# Nanobody variants against a Bacillaceae ABC transporter

The target was an ABC transporter from Bacillaceae, possibly a single domain of it.

Target sequence: MKPLHEVFHNWQEKLDQDEWYFGHFFEEITTSMTSEEAFQYIPVVIQELVKLRNGFLIGEMVDFLHAVYEVANTTEIHPVLIQEKENLEGIIRKFWDEYSQQAFSEFKKSLRWK

Starting nanobody, numbered sequentially along the chain: QVQLVESGGALVQPGGSLRLSCAASGFTVSRLNMRWYRQAPGKEREWVAGISRRLGSTSYEDSVKGRFTISRDDARNTVYLQMNSLKPEDTAVYYCAAAFFGLSRDPSAMHYWGQGTQVTVSS

Here is the predicted structure of the unmutated complex.
């Protein structure tokens, strides 16, 4: 399994050459995951998400987080989300992007997370 | 949860036009890869057109290129399939489908399906 942080290496150039770059990368990570593995992977996603300083990338990673949760097939809020909630909301506000805000709002609704 | 509802299917004469709609609820349509499939009597379900999440790139099966147009209206949370120059071989039940990631057009790769809308092209 590729380290998640590798998705960001030269990402603009890779995306310019292949509109499916993020989709290929993320699908490769999730294809073989069990629900239990997906739930245990959530901290890995959050660790990378809170470091982002780009609204486009934040939106891509929020969509990935949501997809990992769909594989986990649960509405249980992982403790890491509780721990990092203020950081997540902070980067969403600071690096504002309409897509990222909508994606995060819908992600929270899917878990009934206030 | 996530629901997809198709509408707009009808009986039309060859050469006619129709616009199909796929109204979505439970997610914003730009967050998923949205696709149209069709199934003619006695045949397997086949991919027709797709629009990619976020960036909105469109793609078409060869037999419909230049005649069909897929589009997305974020304000109405709806995906459309504009079908022009319809032919009898376009007769089928048309399905809207959605997937999170991936390029696979295989119906088994779709996460959500609508119930379908019938299009019949005959004189």
């Amino acid at each position: 399994m590729k380290p998640l942080h590798e998705v960001f290496h030269n990402w603009q150039e890779k995306l310019d050459q292949d509109e499916w770059y993020f989709g290929h990368f993320f699908e490769e990570i999730t294809t073989s995951m069990t629900s239990e593995e997906a739930f245990q992977y959530i901290p890995v996603v959050i660790q990378e998400l809170v470091k982002l300083r780009n609204g486009f990338l934040i939106g891509e990673m929020v969509d990935f987080l949501h997809a990992v949760y769909e594989v986990a097939n649960t509405t249980e809020i992982h403790p890491v989300l509780i721990q990092e909630k203020e950081n997540l909301e902070g980067i969403i506000r600071k690096f504002w992007d309409e897509y990222s805000q909508q994606a995060f709002s819908e992600f929270k609704k899917s878990l009934r997370w206030k | 949860q996530v629901q997809l509802v198709e509408s707009g299917g009808a009986l039309v004469q060859p050469g006619g036009s129709l616009r199909l709609s796929c109204a979505a609820s439970g997610f914003t349509v730009s967050r998923l890869n949205m696709r149209w499939y069709r199934q003619a009597p006695g045949k397997e379900r086949e991919w027709v057109a797709g629009i990619s999440r976020r960036l909105g790139s469109t793609s078409y099966e060869d037999s419909v290129k230049g005649r069909f147009t897929i589009s997305r209206d974020d304000a109405r949370n709806t995906v459309y399939l504009q079908m022009n120059s319809l032919k009898p071989e376009d007769t089928a039940v048309y399905y809207c489908a959605a997937a999170f990631f991936g390029l696979s057009r295989d119906p088994s790769a779709m996460h959500y399906w609508g119930q379908g809308t019938q299009v019949t092209v005959s004189s």

All structures and binding outcomes described here were computed, and none was measured.

## Trial 1: Arg53 to Trp

The binder's Arg53 to Trp variant, in CDR2, was predicted to bind far less strongly than the starting design. Arg53 had formed salt bridges with target Glu60 and Asp63, whereas the variant could not be placed reliably. A bulky, neutral ring probably could not replace a positive charge between two carboxylates.

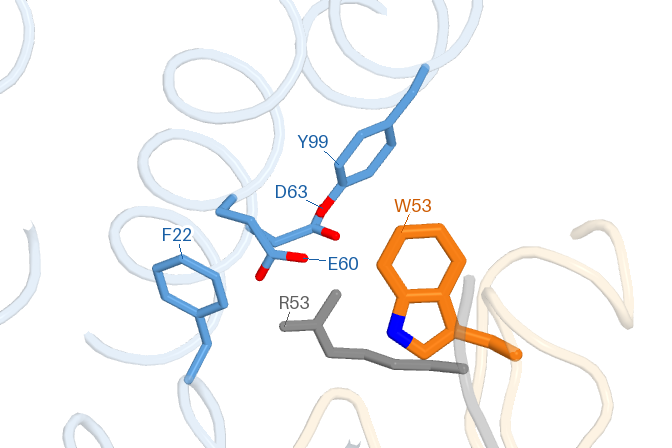
Binder Arg53 to Trp, with the old side chain in gray, the new one in orange, and target residues including Glu60 and Asp63 in blue. Here and below, any dashes link polar atoms that lie close in one sampled model; some don't hold up in repeat predictions, and the text doesn't count them.

## Trial 2: Arg31 to Met

All told, changing Arg31 to Met in CDR1 made predicted binding far weaker. The arginine had made salt bridges with target Asp63 and Glu106, hydrogen-bonded to His66, and rested against Tyr99 and Ala103. No dependable binding arrangement emerged with methionine, suggesting that a long, flexible side chain was insufficient without the charged tip.

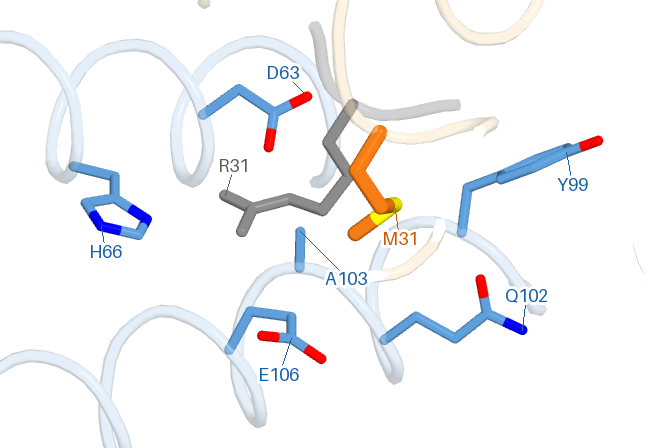
Binder Arg31 to Met, with target Asp63, His66, Tyr99 and Glu106.

## Trial 3: Arg31 to Val

With binder Arg31 changed to Val, the target was engaged far worse in the model than by the starting design. The bound position was again uncertain. Valine and methionine differ in shape, but neither can pair with target Asp63 and Glu106, so lost charge was the likely common cause.

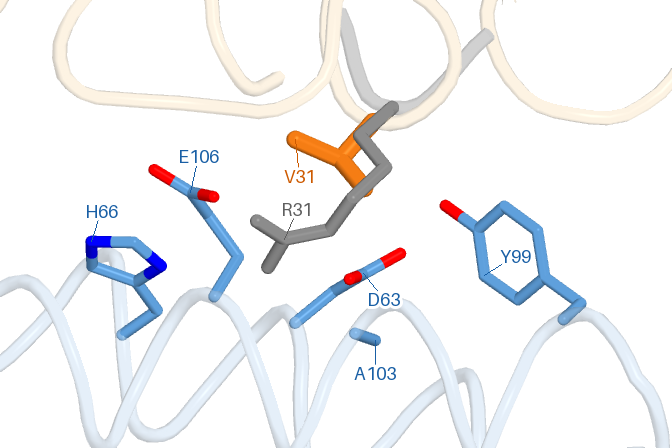
Binder Arg31 to Val, with target Asp63, His66, Ala103 and Glu106.

## Trial 4: Arg54 to Tyr

Binding was assessed for Arg54 to Tyr in CDR2 and was predicted to be far weaker than at the start. Arg54 had formed salt bridges with target Glu60 and Asp97, hydrogen-bonded to the Phe56 backbone, and lain against Phe56 and Tyr99. Tyrosine contacted only Glu60, with a hydrogen bond that was probably a poor substitute for charge pairing. Binder Thr28 and Arg31 also lost hydrogen bonds to target Gln102 and His66, respectively.

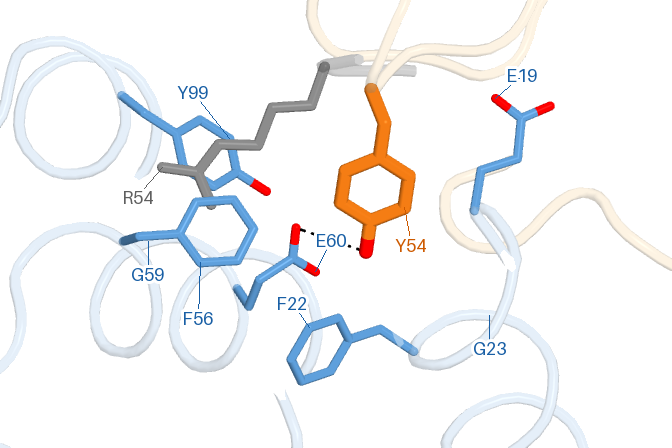
Binder Arg54 to Tyr, with target Phe56, Glu60 and Tyr99.

## Trial 5: Arg54 to Tyr, Leu103 to Ala, Met110 to Tyr

Overall, combining Arg54 to Tyr with the CDR3 changes Leu103 to Ala and Met110 to Tyr weakened predicted binding. Tyr54 again lacked arginine's salt bridges, this time touching and hydrogen-bonding to target Tyr99. Ala103 kept leucine's contacts with target Trp20 and His24, adding Gly23 and a backbone hydrogen bond to Glu27. Binder position 110 made no lasting contact either way. The setback was smaller than with Tyr54 alone, but neither CDR3 change was isolated.

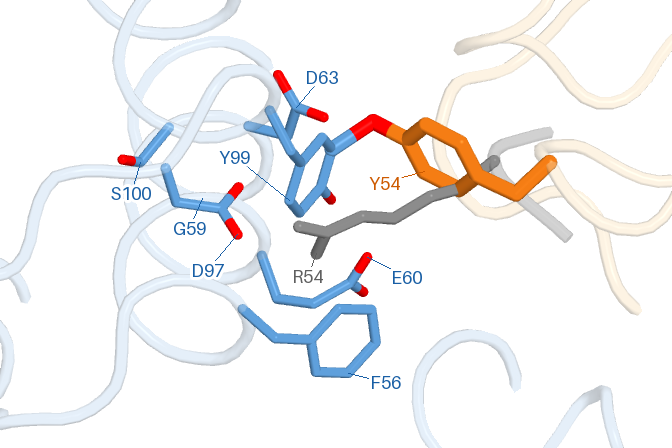
Binder Arg54 to Tyr, with target Phe56, Glu60, Asp97 and Tyr99.

## Trial 6: Thr28 to Asn, Ser57 to His, Phe100 to His

With Thr28 to Asn, Ser57 to His and Phe100 to His in the binder, modelled binding was worse than at the start. Asn28 lost threonine's hydrogen bonds to target Gln102 and Glu106. His100 only grazed target Ala67 and Glu70, where phenylalanine had packed, while His57 preserved the hydrogen bond to target Glu19. The losses at 28 and 100 were plausible causes, though the three effects could not be separated.

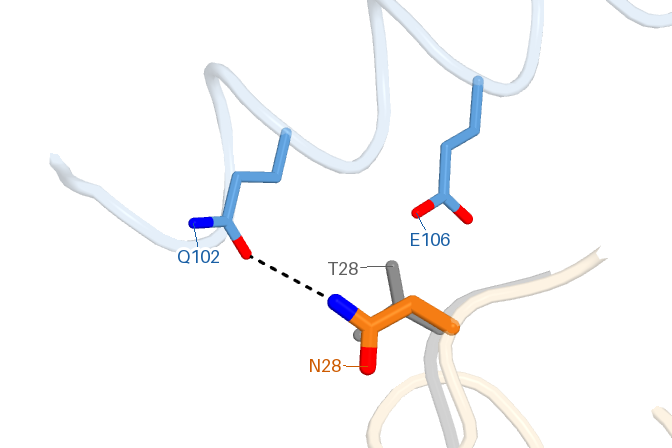
Binder Thr28 to Asn, with target Gln102 and Glu106.

## Trial 7: Arg54 to Phe

The binder's Arg54 to Phe variant was computed to bind far less strongly than the starting design. It gave no trustworthy complex to inspect. As with tyrosine, an aromatic ring apparently could not make up for the salt bridges to target Glu60 and Asp97.

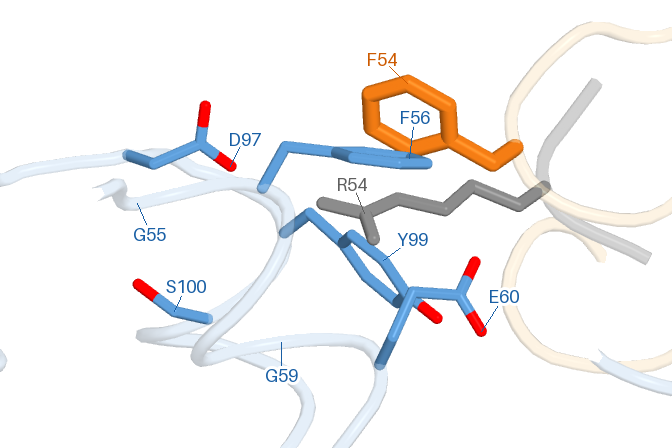
Binder Arg54 to Phe, with target Phe56, Glu60 and Asp97.

## Trial 8: Phe101 to Tyr

On balance, Phe101 to Tyr in CDR3 left predicted binding about the same. The ring still met target Phe26 and Ala67 but no longer Gly23 and Phe64. New contacts from binder Leu55 to target Leu15 and Phe56, and from binder Ser57 to target Glu19, may have compensated. The change was not kept.

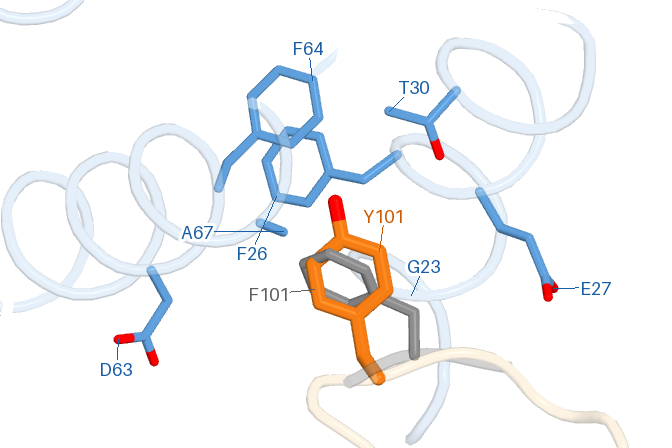
Binder Phe101 to Tyr, with target Gly23, Phe26, Phe64 and Ala67.

## Trial 9: Arg53 to Leu

With binder Arg53 changed to Leu, the target was expected to be engaged far worse than by the starting design. The variant's placement was unresolved. Since leucine fared as poorly as the larger tryptophan, losing the charge facing target Glu60 and Asp63 seemed more important than size.

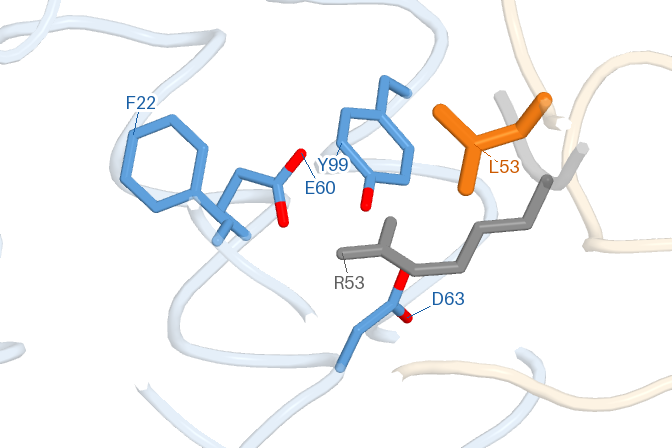
Binder Arg53 to Leu, with target Phe22, Glu60, Asp63 and Tyr99.

## Trial 10: Thr28 to Ser

The Thr28 to Ser variant, in CDR1, was predicted to bind more strongly than the starting design. Serine retained the hydrogen bonds to target Gln102 and Glu106, including the backbone bond to Glu106. It keeps threonine's hydroxyl and drops a methyl group, but the unchanged contacts did not explain the gain. This became the best design so far.

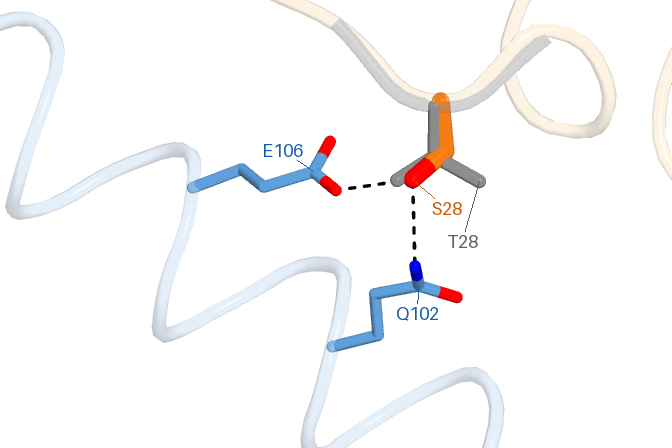
Binder Thr28 to Ser, with target Gln102 and Glu106.

## Trial 11: His111 to Arg

All told, His111 to Arg in CDR3 made little difference to computed binding. Arginine formed a salt bridge with target Glu70, where histidine had held no persistent contact. The cost of desolvating and ordering a flexible side chain may have cancelled the benefit. His111 was retained.

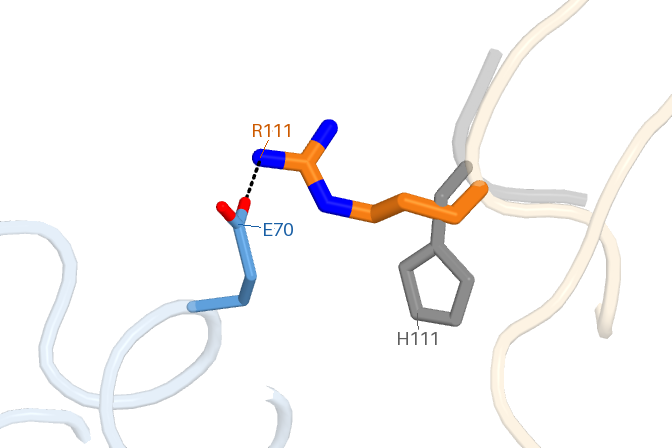
Binder His111 to Arg, with target Glu70.

## Trial 12: Phe27 to Val, Arg31 to Ala, Gly102 to Ile

With Phe27 to Val, Arg31 to Ala and Gly102 to Ile in the binder, predicted binding fell far below that of the best design so far. Val27 maintained contact with target His66, and Ile102 settled against target Glu27. Ala31, however, only brushed target Asp63 and Tyr99, and binder Ser28 lost its hydrogen bonds to target Glu106. Removing Arg31's salt bridges was the likeliest cause, given trials 2 and 3, although the other changes may have contributed.

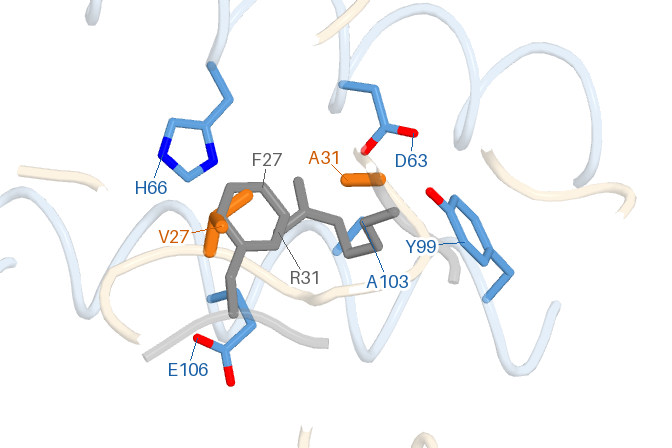
Binder Arg31 to Ala and Phe27 to Val, with target Asp63, His66, Tyr99 and Glu106.

## Trial 13: Leu55 to His

Binding was modelled for Leu55 to His in CDR2 and came out weaker than for the best design so far. Leucine had skimmed target Leu15 and Glu19, while histidine sat more firmly against Leu15. These contacts did not account for the decline.

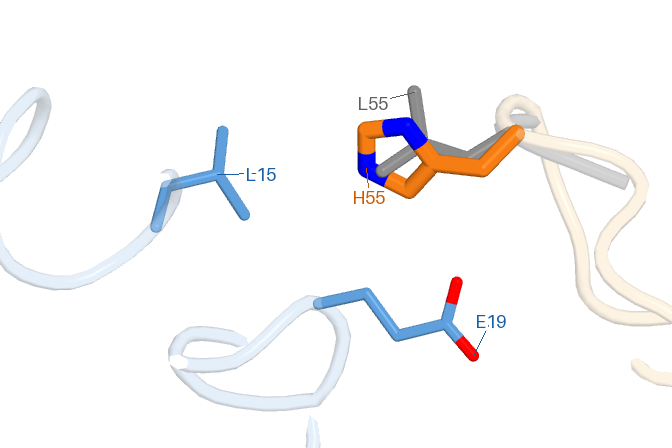
Binder Leu55 to His, with target Leu15 and Glu19.

## Trial 14: Leu103 to Val

Overall, Leu103 to Val in CDR3 strengthened predicted binding. Valine held on to target Trp20 and His24, and added contact with Gly23 and a backbone hydrogen bond to Glu27. Alanine had made the same additions in trial 5, suggesting that a shorter side chain let the loop approach this helix. Val103 was carried forward with Ser28.

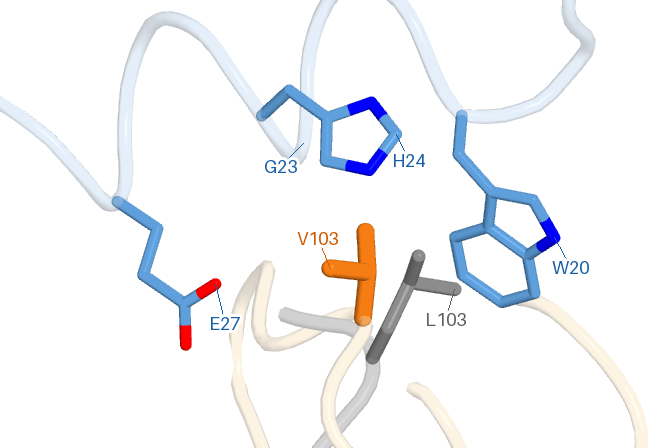
Binder Leu103 to Val, with target Trp20, Gly23, His24 and Glu27.

## Trial 15: Ser30 to Ile

With Ser30 to Ile in CDR1, the target was predicted to be engaged about as well as by the best design so far. Serine had scarcely reached target Tyr99 and Gln102. Isoleucine rested against Tyr99, but that nonpolar contact apparently added little by itself, and the variant was set aside.

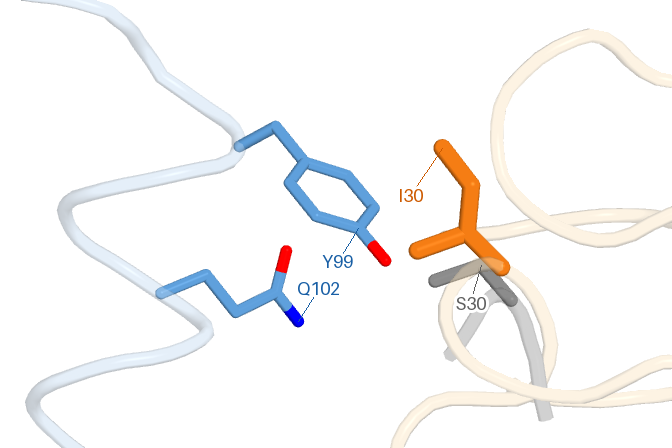
Binder Ser30 to Ile, with target Tyr99 and Gln102.

## Trial 16: Ser30 to Ile, Asn33 to Val, Gly102 to Ala

The binder carrying Ser30 to Ile, Asn33 to Val and Gly102 to Ala was computed to bind more strongly than the best design so far. Ile30 again met target Tyr99, Val33 took over asparagine's contact with target Trp20, and Ala102, like glycine, only grazed target Trp20 and Glu27. Binder Phe27, Leu55 and Phe100 gained contacts with target Ser110, Glu19 and Asp63, respectively.

Valine may have suited the indole ring better than a polar amide did, and alanine may have stiffened CDR3, but neither was tested alone. All three changes were kept.

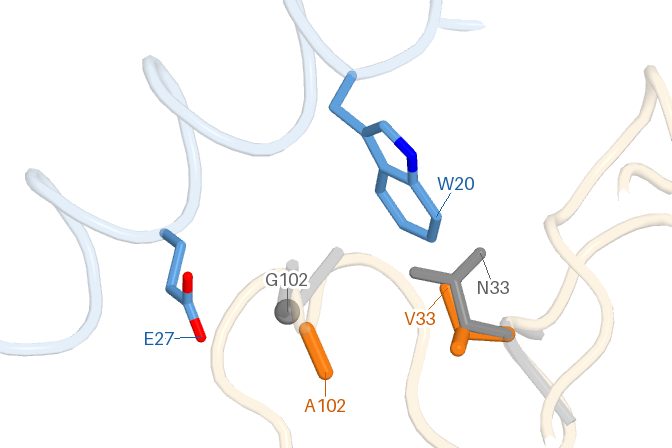
Binder Asn33 to Val and Gly102 to Ala, with target Trp20 and Glu27.

## Trial 17: Arg54 to Leu

On the whole, changing binder Arg54 to Leu weakened predicted binding relative to the best design so far. Leucine still touched target Tyr99 but gave up the salt bridge to Glu60 and both interactions with Phe56. As with the aromatic replacements, packing seemed unable to stand in for arginine's charged, hydrogen-bonding tip.

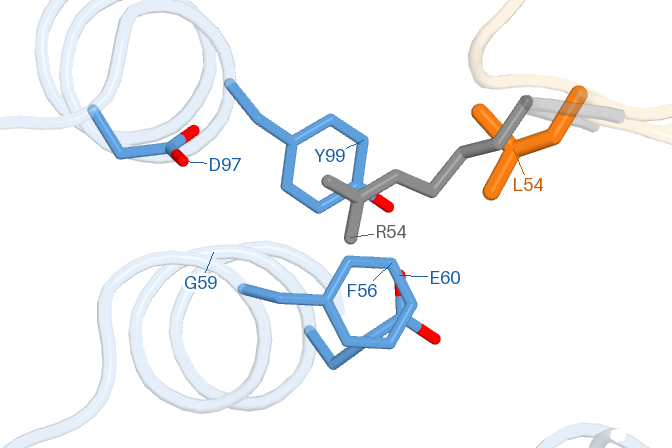
Binder Arg54 to Leu, with target Phe56, Glu60 and Tyr99.

## Trial 18: Ser52 to Asp

With Ser52 to Asp in CDR2, modelled binding was worse than for the best design so far. Aspartate stayed against target Trp20 but lost serine's hydrogen bond to Glu19, plausibly because the two carboxylates repelled each other. Binder Val33 and Leu55 also lost their respective contacts with target Trp20 and Glu19.

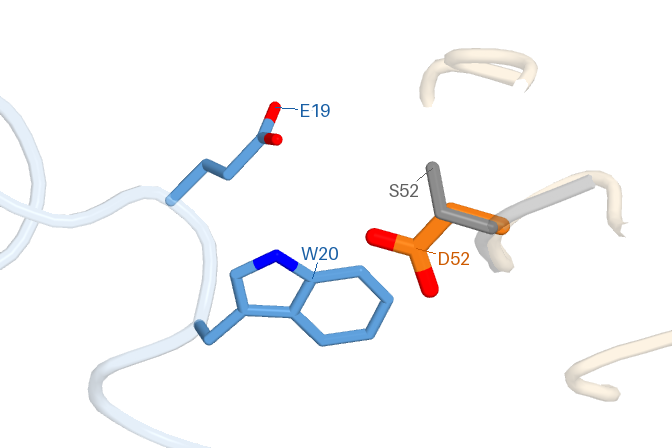
Binder Ser52 to Asp, with target Glu19 and Trp20.

## The best design and what the predictions favored

The best design came from trial 16 and carried Thr28 to Ser, Ser30 to Ile, Asn33 to Val, Gly102 to Ala and Leu103 to Val. It was predicted to bind far better than the start, with a confidently modelled interface.

Final sequence: QVQLVESGGALVQPGGSLRLSCAASGFSVIRLVMRWYRQAPGKEREWVAGISRRLGSTSYEDSVKGRFTISRDDARNTVYLQMNSLKPEDTAVYYCAAAFFAVSRDPSAMHYWGQGTQVTVSS

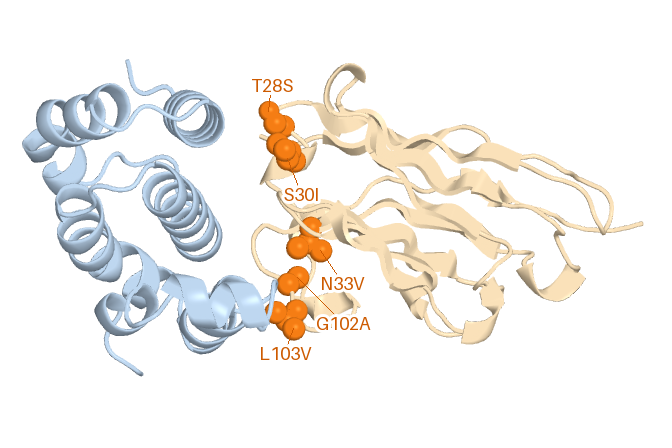
The whole final complex, with the target in pale blue, the binder in pale orange, and side chains that differ from the start as orange spheres.

Above all, the predictions favored arginines at binder positions 31, 53 and 54, facing the target's acidic Glu60, Asp63 and Glu106. Every uncharged replacement tried lowered predicted binding, whereas an extra arginine at 111 brought no clear gain.

Around these anchors, they favored small hydroxyl side chains, with binder Ser28 bonding to target Gln102 and Glu106, and binder Ser52 to target Glu19. In CDR3, Phe100 and Phe101 supplied aromatic packing around target Ala67, with tyrosine tolerated at 101, and the compact Val103 fitted beside target Trp20, Gly23 and His24. Binder Ile30, Val33 and Ala102 were favored as a group.

The predictions argued against removing any of the three arginines, placing aspartate at binder position 52 or histidine at 55, and combining Asn28, His57 and His100 in the binder.